Designing a minibinder against a bacterial polyketide cyclase / dehydrase and lipid transport protein

This site poses a problem of mixed chemistry: a helical binder must cover aromatic, aliphatic and proline side chains while accommodating the lysines around them. All structures and binding changes described here are computational predictions, not observations.

Target sequence: MNRLKRNYFYKGHDHSEAAWHFSFQYQTDLPVETIWPVLGRIQDWPKVDNRVAYVRINEAPAAGVAYRLKPFKTPELKMQIVKFEPPFLYSDLCRLPGAQVYFSHQLSKTGKETLIRASIEIDGPLTKFWVAVFGDKFAAGLHEQTERLLIVARGGIE

Starting binder: SSFREVARVFLELLEREERRAEGGEEEEEEEEDVEEKASELKEFLLAFLREGGDPSKKARKEMEEFLELYREYKEAVRNGNKSEFKRRLRARLQ

Predicted starting complex, target first:
């Protein structure tokens, strides 16, 4: 049975409480209104990120919505949207065997520019395993995702 | 050290299963099936490697050590030696 729970409990972002976390900030001259359409159109991610093979989502994006994400060279991932507050906040939960991985992107206006805060938090009994095996790839992947997002946004996809 | 931590968690899950099988433990919340959790991890790792995942050398070693540990566990279950497997694993973590 491959059912994704809609009411999954989400732990807060208090770094002192997470078993493992990684975050960074990136300042860009692009306005929030240019960046958000690339980030928030989950169905279109395969078209703008060559590391994503497909997204399968049957509802409009919103907090609580479950979907499947298939990256190339990785098994299909069970995802659930935790926060979806256009144009500022998008958070996901990825359920892995024995762990939960929280991804978050927060966009803030800084004058006419945008500050992006991106983070990963992992919890669960197998957290140390996932960090040991994939921690560097999670961190590098979040950086690469953010860079790709900005490249696409700058290229003028409307 | 990360392998030792994962092995310790696996042992802890097996010991929790044993206490539940003895009937005294209320619990919890999210029900746990050690076999199901270990099998899910095994299947995920095998699928990752088959899809051409490119783990670092260290990461591949840790995946392979878990997969070997899983095979040892399944052999022990098949032979009725689950308790001995737990004792051996506990000794390895000393």
């Amino acid at each position: 049975m491959n059912r994704l729970k809609r009411n999954y409990f989400y732990k807060g972002h208090d770094h002192s409480e997470a078993a493992w976390h990684f975050s960074f900030q990136y300042q860009t001259d692009l306005p929030v209104e240019t960046i958000w359409p690339v980030l928030g159109r989950i169905q279109d991610w395969p078209k703008v990120d060559n590391r994503v093979a497909y997204v399968r989502i049957n509802e409009a994006p919103a907090a609580g919505v479950a979907y499947r994400l298939k990256p190339f060279k990785t098994p299909e991932l069970k995802m659930q949207i935790v926060k979806f507050e256009p144009p500022f906040l998008y958070s996901d939960l990825c359920r892995l065997p024995g762990a939960q991985v929280y991804f978050s992107h927060q966009l803030s206006k800084t004058g006419k520019e945008t500050l992006i805060r991106a983070s990963i938090e992992i919890d669960g009994p197998l957290t140390k395993f996932w960090v040991a095996v994939f921690g560097d790839k999670f961190a590098a992947g979040l950086h690469e995702q953010t860079e790709r997002l900005l490249i696409v946004a700058r290229g003028g996809i409307e | 050290s990360s392998f030792r931590e994962v092995a310790r968690v696996f042992l802890e899950l097996l010991e929790r299963e044993e206490r539940r099988a003895e009937g005294g433990e209320e619990e919890e919340e999210e029900e746990e099936d050690v076999e199901e959790k270990a099998s899910e991890l095994k299947e995920f790792l095998l699928a990752f490697l088959r899809e051409g995942g490119d783990p670092s050398k260290k990461a591949r070693k840790e995946m392979e050590e878990f997969l070997e540990l899983y095979r040892e566990y399944k052999e022990a279950v098949r032979n009725g030696n689950k308790s001995e497997f737990k004792r051996r694993l506990r000794a390895r973590l000393q």

Each variant is compared with the template, the best design so far. Target residues are labelled as such; all others belong to the binder.

1. What do Phe44Tyr, Gly52Trp, Pro55Trp and Ala59Met do together? Phe44, in helix 2, lies against target Pro75, Leu77, Leu96, Pro97 and Trp130, and Ala59, in helix 3, meets target Val133. Loop residues Gly52 and Pro55 make little or no contact. Result: Predicted affinity is far lower. No reliable pose emerges, so a buried hydroxyl and excess bulk are only possible explanations.

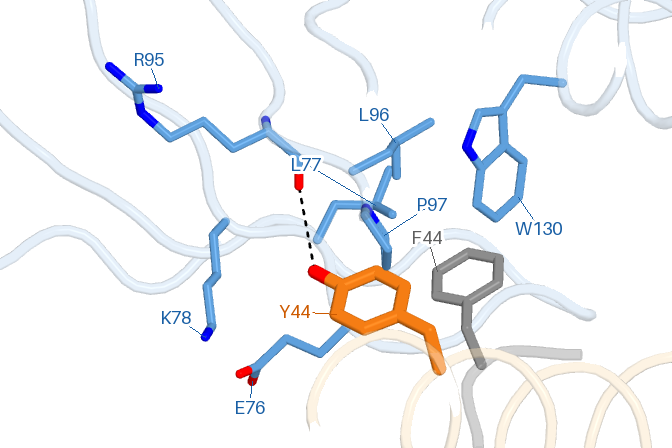
Phe44Tyr, with the old side chain gray, the new one orange, and target residues including Leu77, Leu96, Pro97 and Trp130 blue. In every panel, a dashed line is a polar contact in that particular model; some don't hold up in repeat predictions, and the text doesn't count them.

2. How do Glu51Lys, Pro55Glu, Ala59Ile and Met63Ala fare? Glu51, in helix 2, forms a salt bridge with target Lys70, while Met63, in helix 3, covers target Val133 and Phe134. Result: Predicted affinity is about the same, and the template stays. The binder shifts and positions 51 and 63 disengage, but Glu55 pairs with target Lys137 and Ile59 reaches target Phe134, perhaps in compensation.

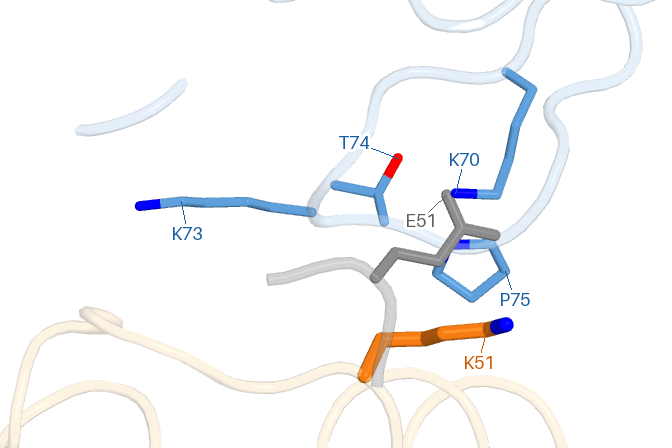
Glu51Lys beside target Lys70, Lys73, Thr74 and Pro75.

3. What follows from Glu5Tyr and Phe66Val? Glu5, in helix 1, makes a salt bridge with target Lys128, and Phe66, in helix 3, grazes target Phe129. Result: The variant is predicted to bind more tightly and becomes the template. Tyr5 lies against target Lys128, Val66 settles on target Phe129, and Leu45 gains target Trp130. Better nonpolar packing may outweigh the lost charge pair, though neither substitution is tested alone.

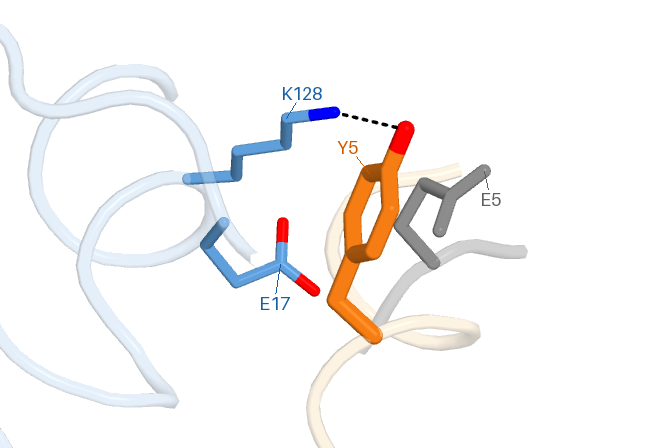
Glu5Tyr with target Glu17 and Lys128.

4. What happens with Tyr5Ala, Phe44Trp, Glu51Leu and Ala59Asn? All four original residues touch the target, including Tyr5 at target Lys128 and Phe44 in the hydrophobic patch. Result: The predicted effect is strongly negative. Ala5 retains only faint contact, and Trp44 exchanges target Leu77 for target Phe134. Leu51 gives up the salt bridge, while Asn59 hydrogen-bonds to the backbone of target Val133. Lost packing at 5 or crowding at 44 could contribute.

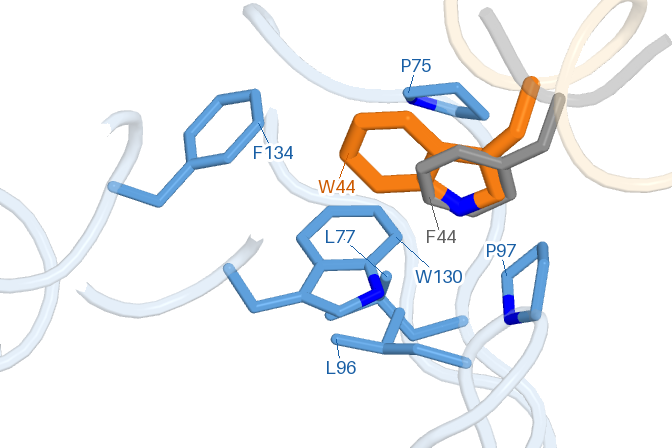
Phe44Trp among target Pro75, Leu77, Leu96, Pro97, Trp130 and Phe134.

5. How does the complex respond to Glu30Asp, Glu32Met, Glu40Tyr and Glu62Asn? Glu40, in helix 2, rests on target Pro97, and Glu62, in helix 3, brushes target Phe129. The other two are loop residues without lasting contacts. Result: Predicted affinity hardly changes, so the template is retained. Tyr40 adds target Leu96 and Asp54 gains a backbone hydrogen bond with target Lys137, without evident net benefit.

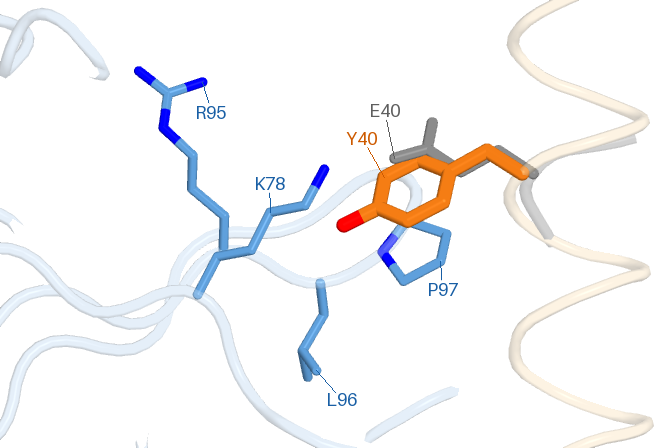
Glu40Tyr near target Lys78, Arg95, Leu96 and Pro97.

6. What comes of Ala47Ile and Ala59Met? Ala47, in helix 2, touches target Pro75, and Ala59 touches target Val133. Result: The predicted effect is roughly neutral, and neither is kept. Ile47 stays on target Pro75 and Met59 extends to target Ala132. Contacts lost by Leu45, Glu51 and Val66 may cancel the gains.

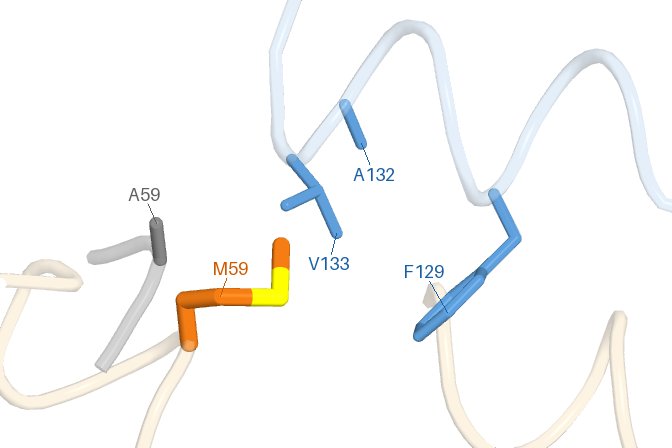
Ala59Met with target Phe129, Ala132 and Val133.

7. What is the effect of Val6Ala and Glu30Asp? Val6, in helix 1, nestles against target Leu126 and Phe129, whereas Glu30 has no regular partner. Result: The pair is predicted to destabilize the complex greatly. Neither new residue holds a contact. Losing valine's branched, nonpolar surface is the likelier cause, since Glu30Asp also occurs in the neutral variant 5.

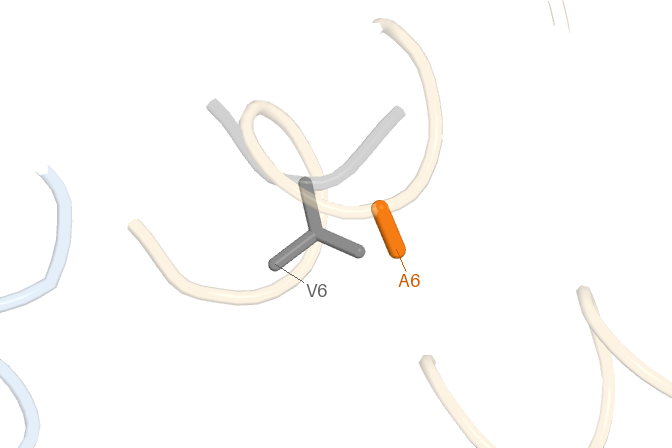
Val6Ala, with the old binder overlaid on the new pose and no target residue near enough to draw.

8. What if Glu30Asp accompanies Phe44Leu? Of the two original residues, only Phe44 engages the target, spanning its hydrophobic patch. Result: Predicted affinity is essentially unchanged, and the template stands. Leu44 touches only target Pro97 and Trp130, but Phe48 now reaches that tryptophan too, which may offset the smaller side chain.

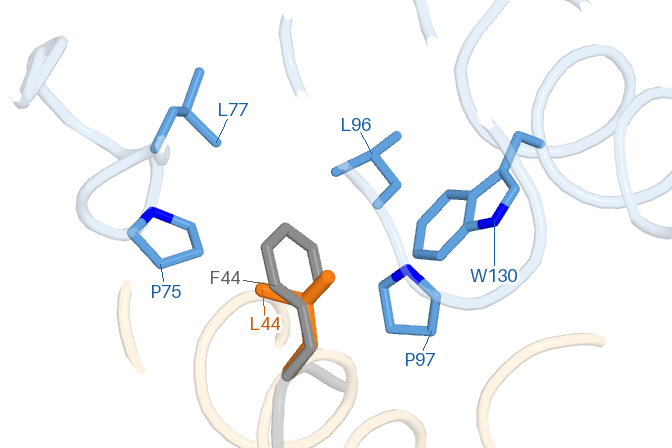
Phe44Leu with target Pro75, Leu77, Leu96, Pro97 and Trp130.

9. How do Ser2Met, Arg16Ile, Glu40Asp and Leu41Val perform? In helix 1, Ser2 meets target Phe129 and Arg16 has no partner. In helix 2, Glu40 and Leu41 share target Pro97, and Leu41 also touches target Trp130. Result: This variant is predicted to bind far more weakly. Met2 adds target Leu126 and Trp130, yet Val41 and Leu45 lose that tryptophan, Asp40 scarcely reaches the proline, and Ala59 and Val66 disengage. Shorter side chains in helix 2, or bulk at position 2, may disturb the fit.

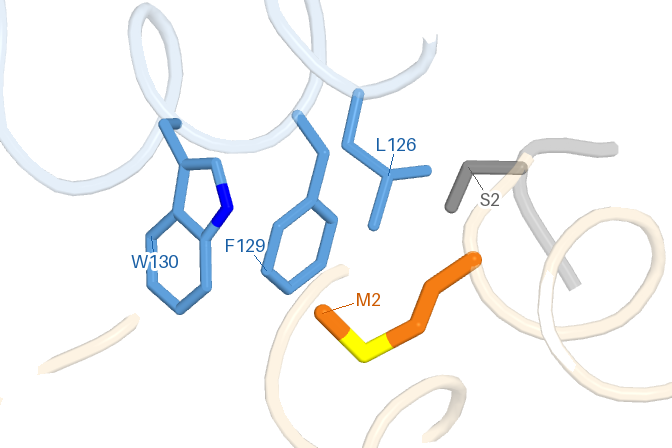
Ser2Met near target Leu126, Phe129 and Trp130, with the old binder overlaid on the new pose.

10. What do Phe48Asp and Met63Ile change? Phe48, in helix 2, bridges target Pro75 and Phe134, while Met63 covers target Val133 and Phe134. Result: Predicted affinity is lower. Asp48 keeps those neighbors and forms a salt bridge with target Lys137, but Ile63 loses target Phe134 and Phe44 loses target Pro97. The new charge pair may not repay the cost of placing a carboxylate against nonpolar surface.

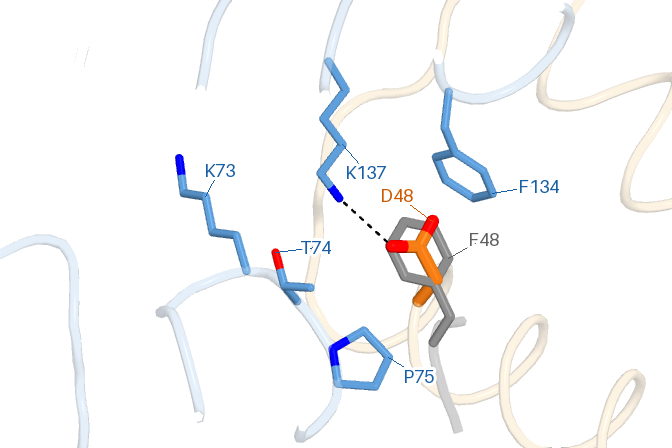
Phe48Asp with target Lys73, Thr74, Pro75, Phe134 and Lys137.

11. Where do Arg16Glu, Glu51Leu, Pro55Val and Asn79Gly lead? Glu51 pairs with target Lys70 and lies along target Lys73, Thr74 and Pro75. The others, including Asn79 in helix 3, lack persistent contacts. Result: The set is predicted to stabilize the complex, and this variant becomes the template. Leu51 keeps the packing without the salt bridge, while Val55 and Phe44 both gain target Phe134. Fuller burial of that ring is a plausible reason, although no substitution is isolated.

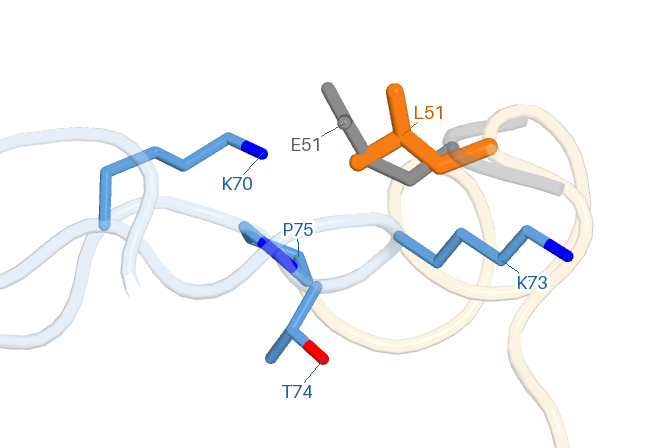
Glu51Leu beside target Lys70, Lys73, Thr74 and Pro75.

12. How do Val6Phe and Met63Leu affect binding? Val6 contacts target Leu126 and Phe129, and Met63 contacts target Val133 and Phe134. Result: The predicted effect is negative. Phe6 keeps the same partners, but Leu63 trades target Phe134 for target Phe129, and Phe44, Leu45 and Phe48 all lose some packing. Either change in shape might unsettle helix 2.

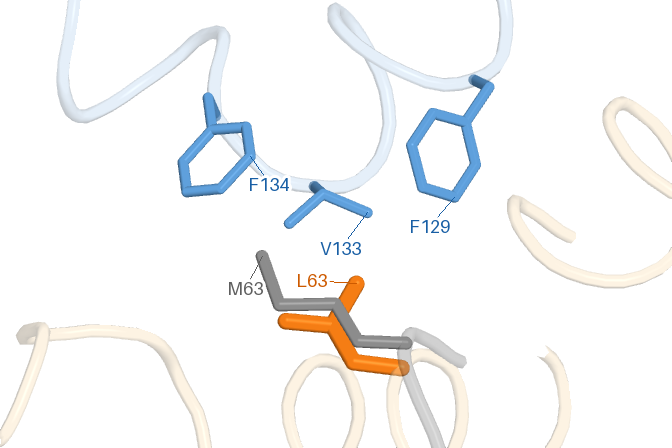
Met63Leu with target Phe129, Val133 and Phe134.

13. What about Glu40Gln, Phe44Val, Leu45Tyr and Asp54Leu? Glu40 meets target Pro97, Phe44 spans the hydrophobic patch, and neighboring Leu45 touches target Phe129 and Trp130. Loop residue Asp54 skims target Lys137. Result: Predicted affinity is much lower, and the binder cannot be placed with confidence. Shrinking one central side chain while making the next larger and more polar could spoil the fit, but no contacts confirm this.

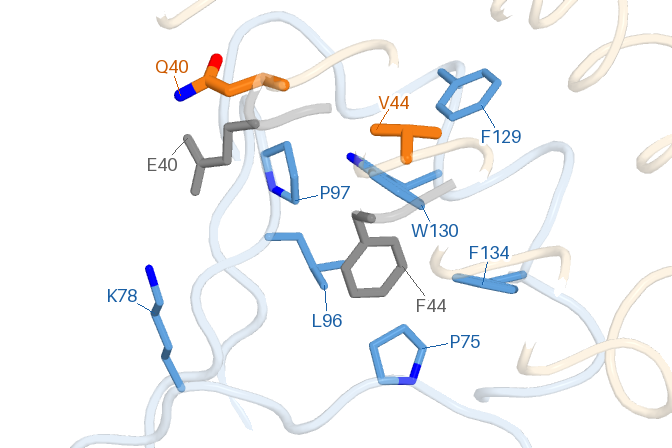
Phe44Val and Glu40Gln overlaid on the earlier design's pose, near target residues including Pro75, Leu96, Pro97 and Trp130.

14. What does combining Tyr5Phe with Val6Ala do? In this template, Tyr5 lies against target Pro125, Leu126 and Lys128 and hydrogen-bonds to the proline's backbone. Val6 meets target Leu126 and Phe129. Result: The variant is predicted to bind more weakly. The binder shifts, Phe5 moves to target Ala132, and Ala6 loses contact. The missing hydroxyl and the smaller side chain at 6 could each contribute.

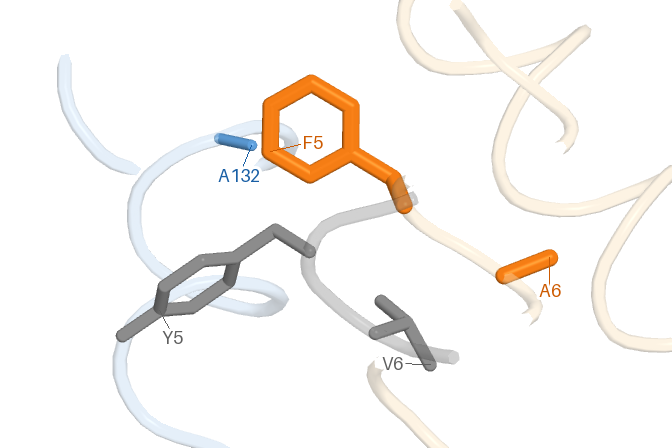
Tyr5Phe and Val6Ala with target Ala132, the old binder overlaid on the new pose.

15. How do Ser2Asn and Tyr5Ala fare? Ser2 touches target Phe129, while Tyr5 engages target Pro125, Leu126 and Lys128. Result: These substitutions are predicted to destabilize the complex. Asn2 adds target Ala132, but Ala5 holds no contact, suggesting that the gain cannot replace tyrosine's packing and hydrogen bond.

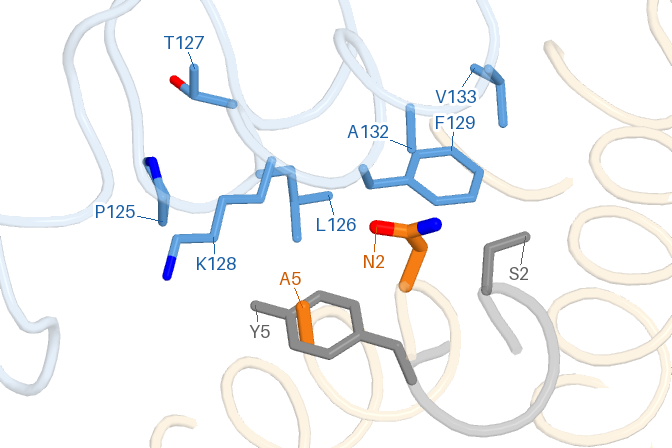
Ser2Asn and Tyr5Ala near target residues including Pro125, Leu126, Lys128, Phe129 and Ala132.

The best design is variant 11, predicted to bind far more tightly than the start. It carries Glu5Tyr, Arg16Glu, Glu51Leu, Pro55Val, Phe66Val and Asn79Gly.

Final binder: SSFRYVARVFLELLEEEERRAEGGEEEEEEEEDVEEKASELKEFLLAFLRLGGDVSKKARKEMEEVLELYREYKEAVRGGNKSEFKRRLRARLQ

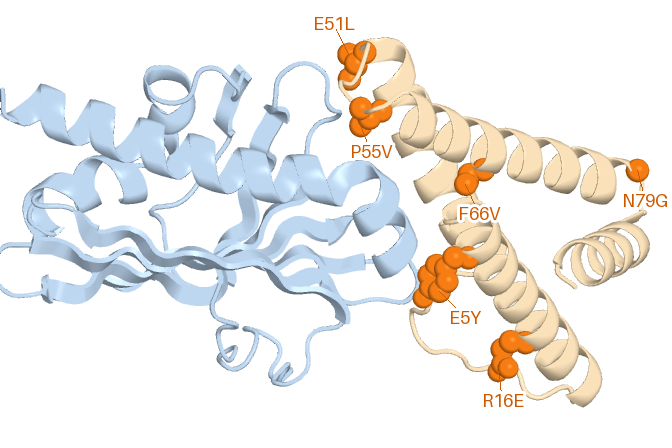
The final complex, with the target pale blue, the binder pale orange, and side chains that differ from the start as orange spheres.

The predictions favor a broad, closely fitted nonpolar face. Helix 2 supplies Leu41, Phe44, Leu45 and Phe48 to the surface around target Pro75, Pro97, Trp130 and Phe134, with leucine tolerated at 44. In helix 1, they favor tyrosine at 5, for its ring and hydrogen bond, and compact valine at 6. Leu51, Val55, Met63 and Val66 complete the face, although their support comes from combined substitutions.

The same predictions argue against alanine at 5 or 6 and aspartate at 48. Tyrosine, tryptophan and valine at 44 also call for caution, since each appears only in a combination with much lower predicted affinity. Salt bridges to the surrounding target lysines appear dispensable and are unlikely to be worth sacrificing hydrophobic fit.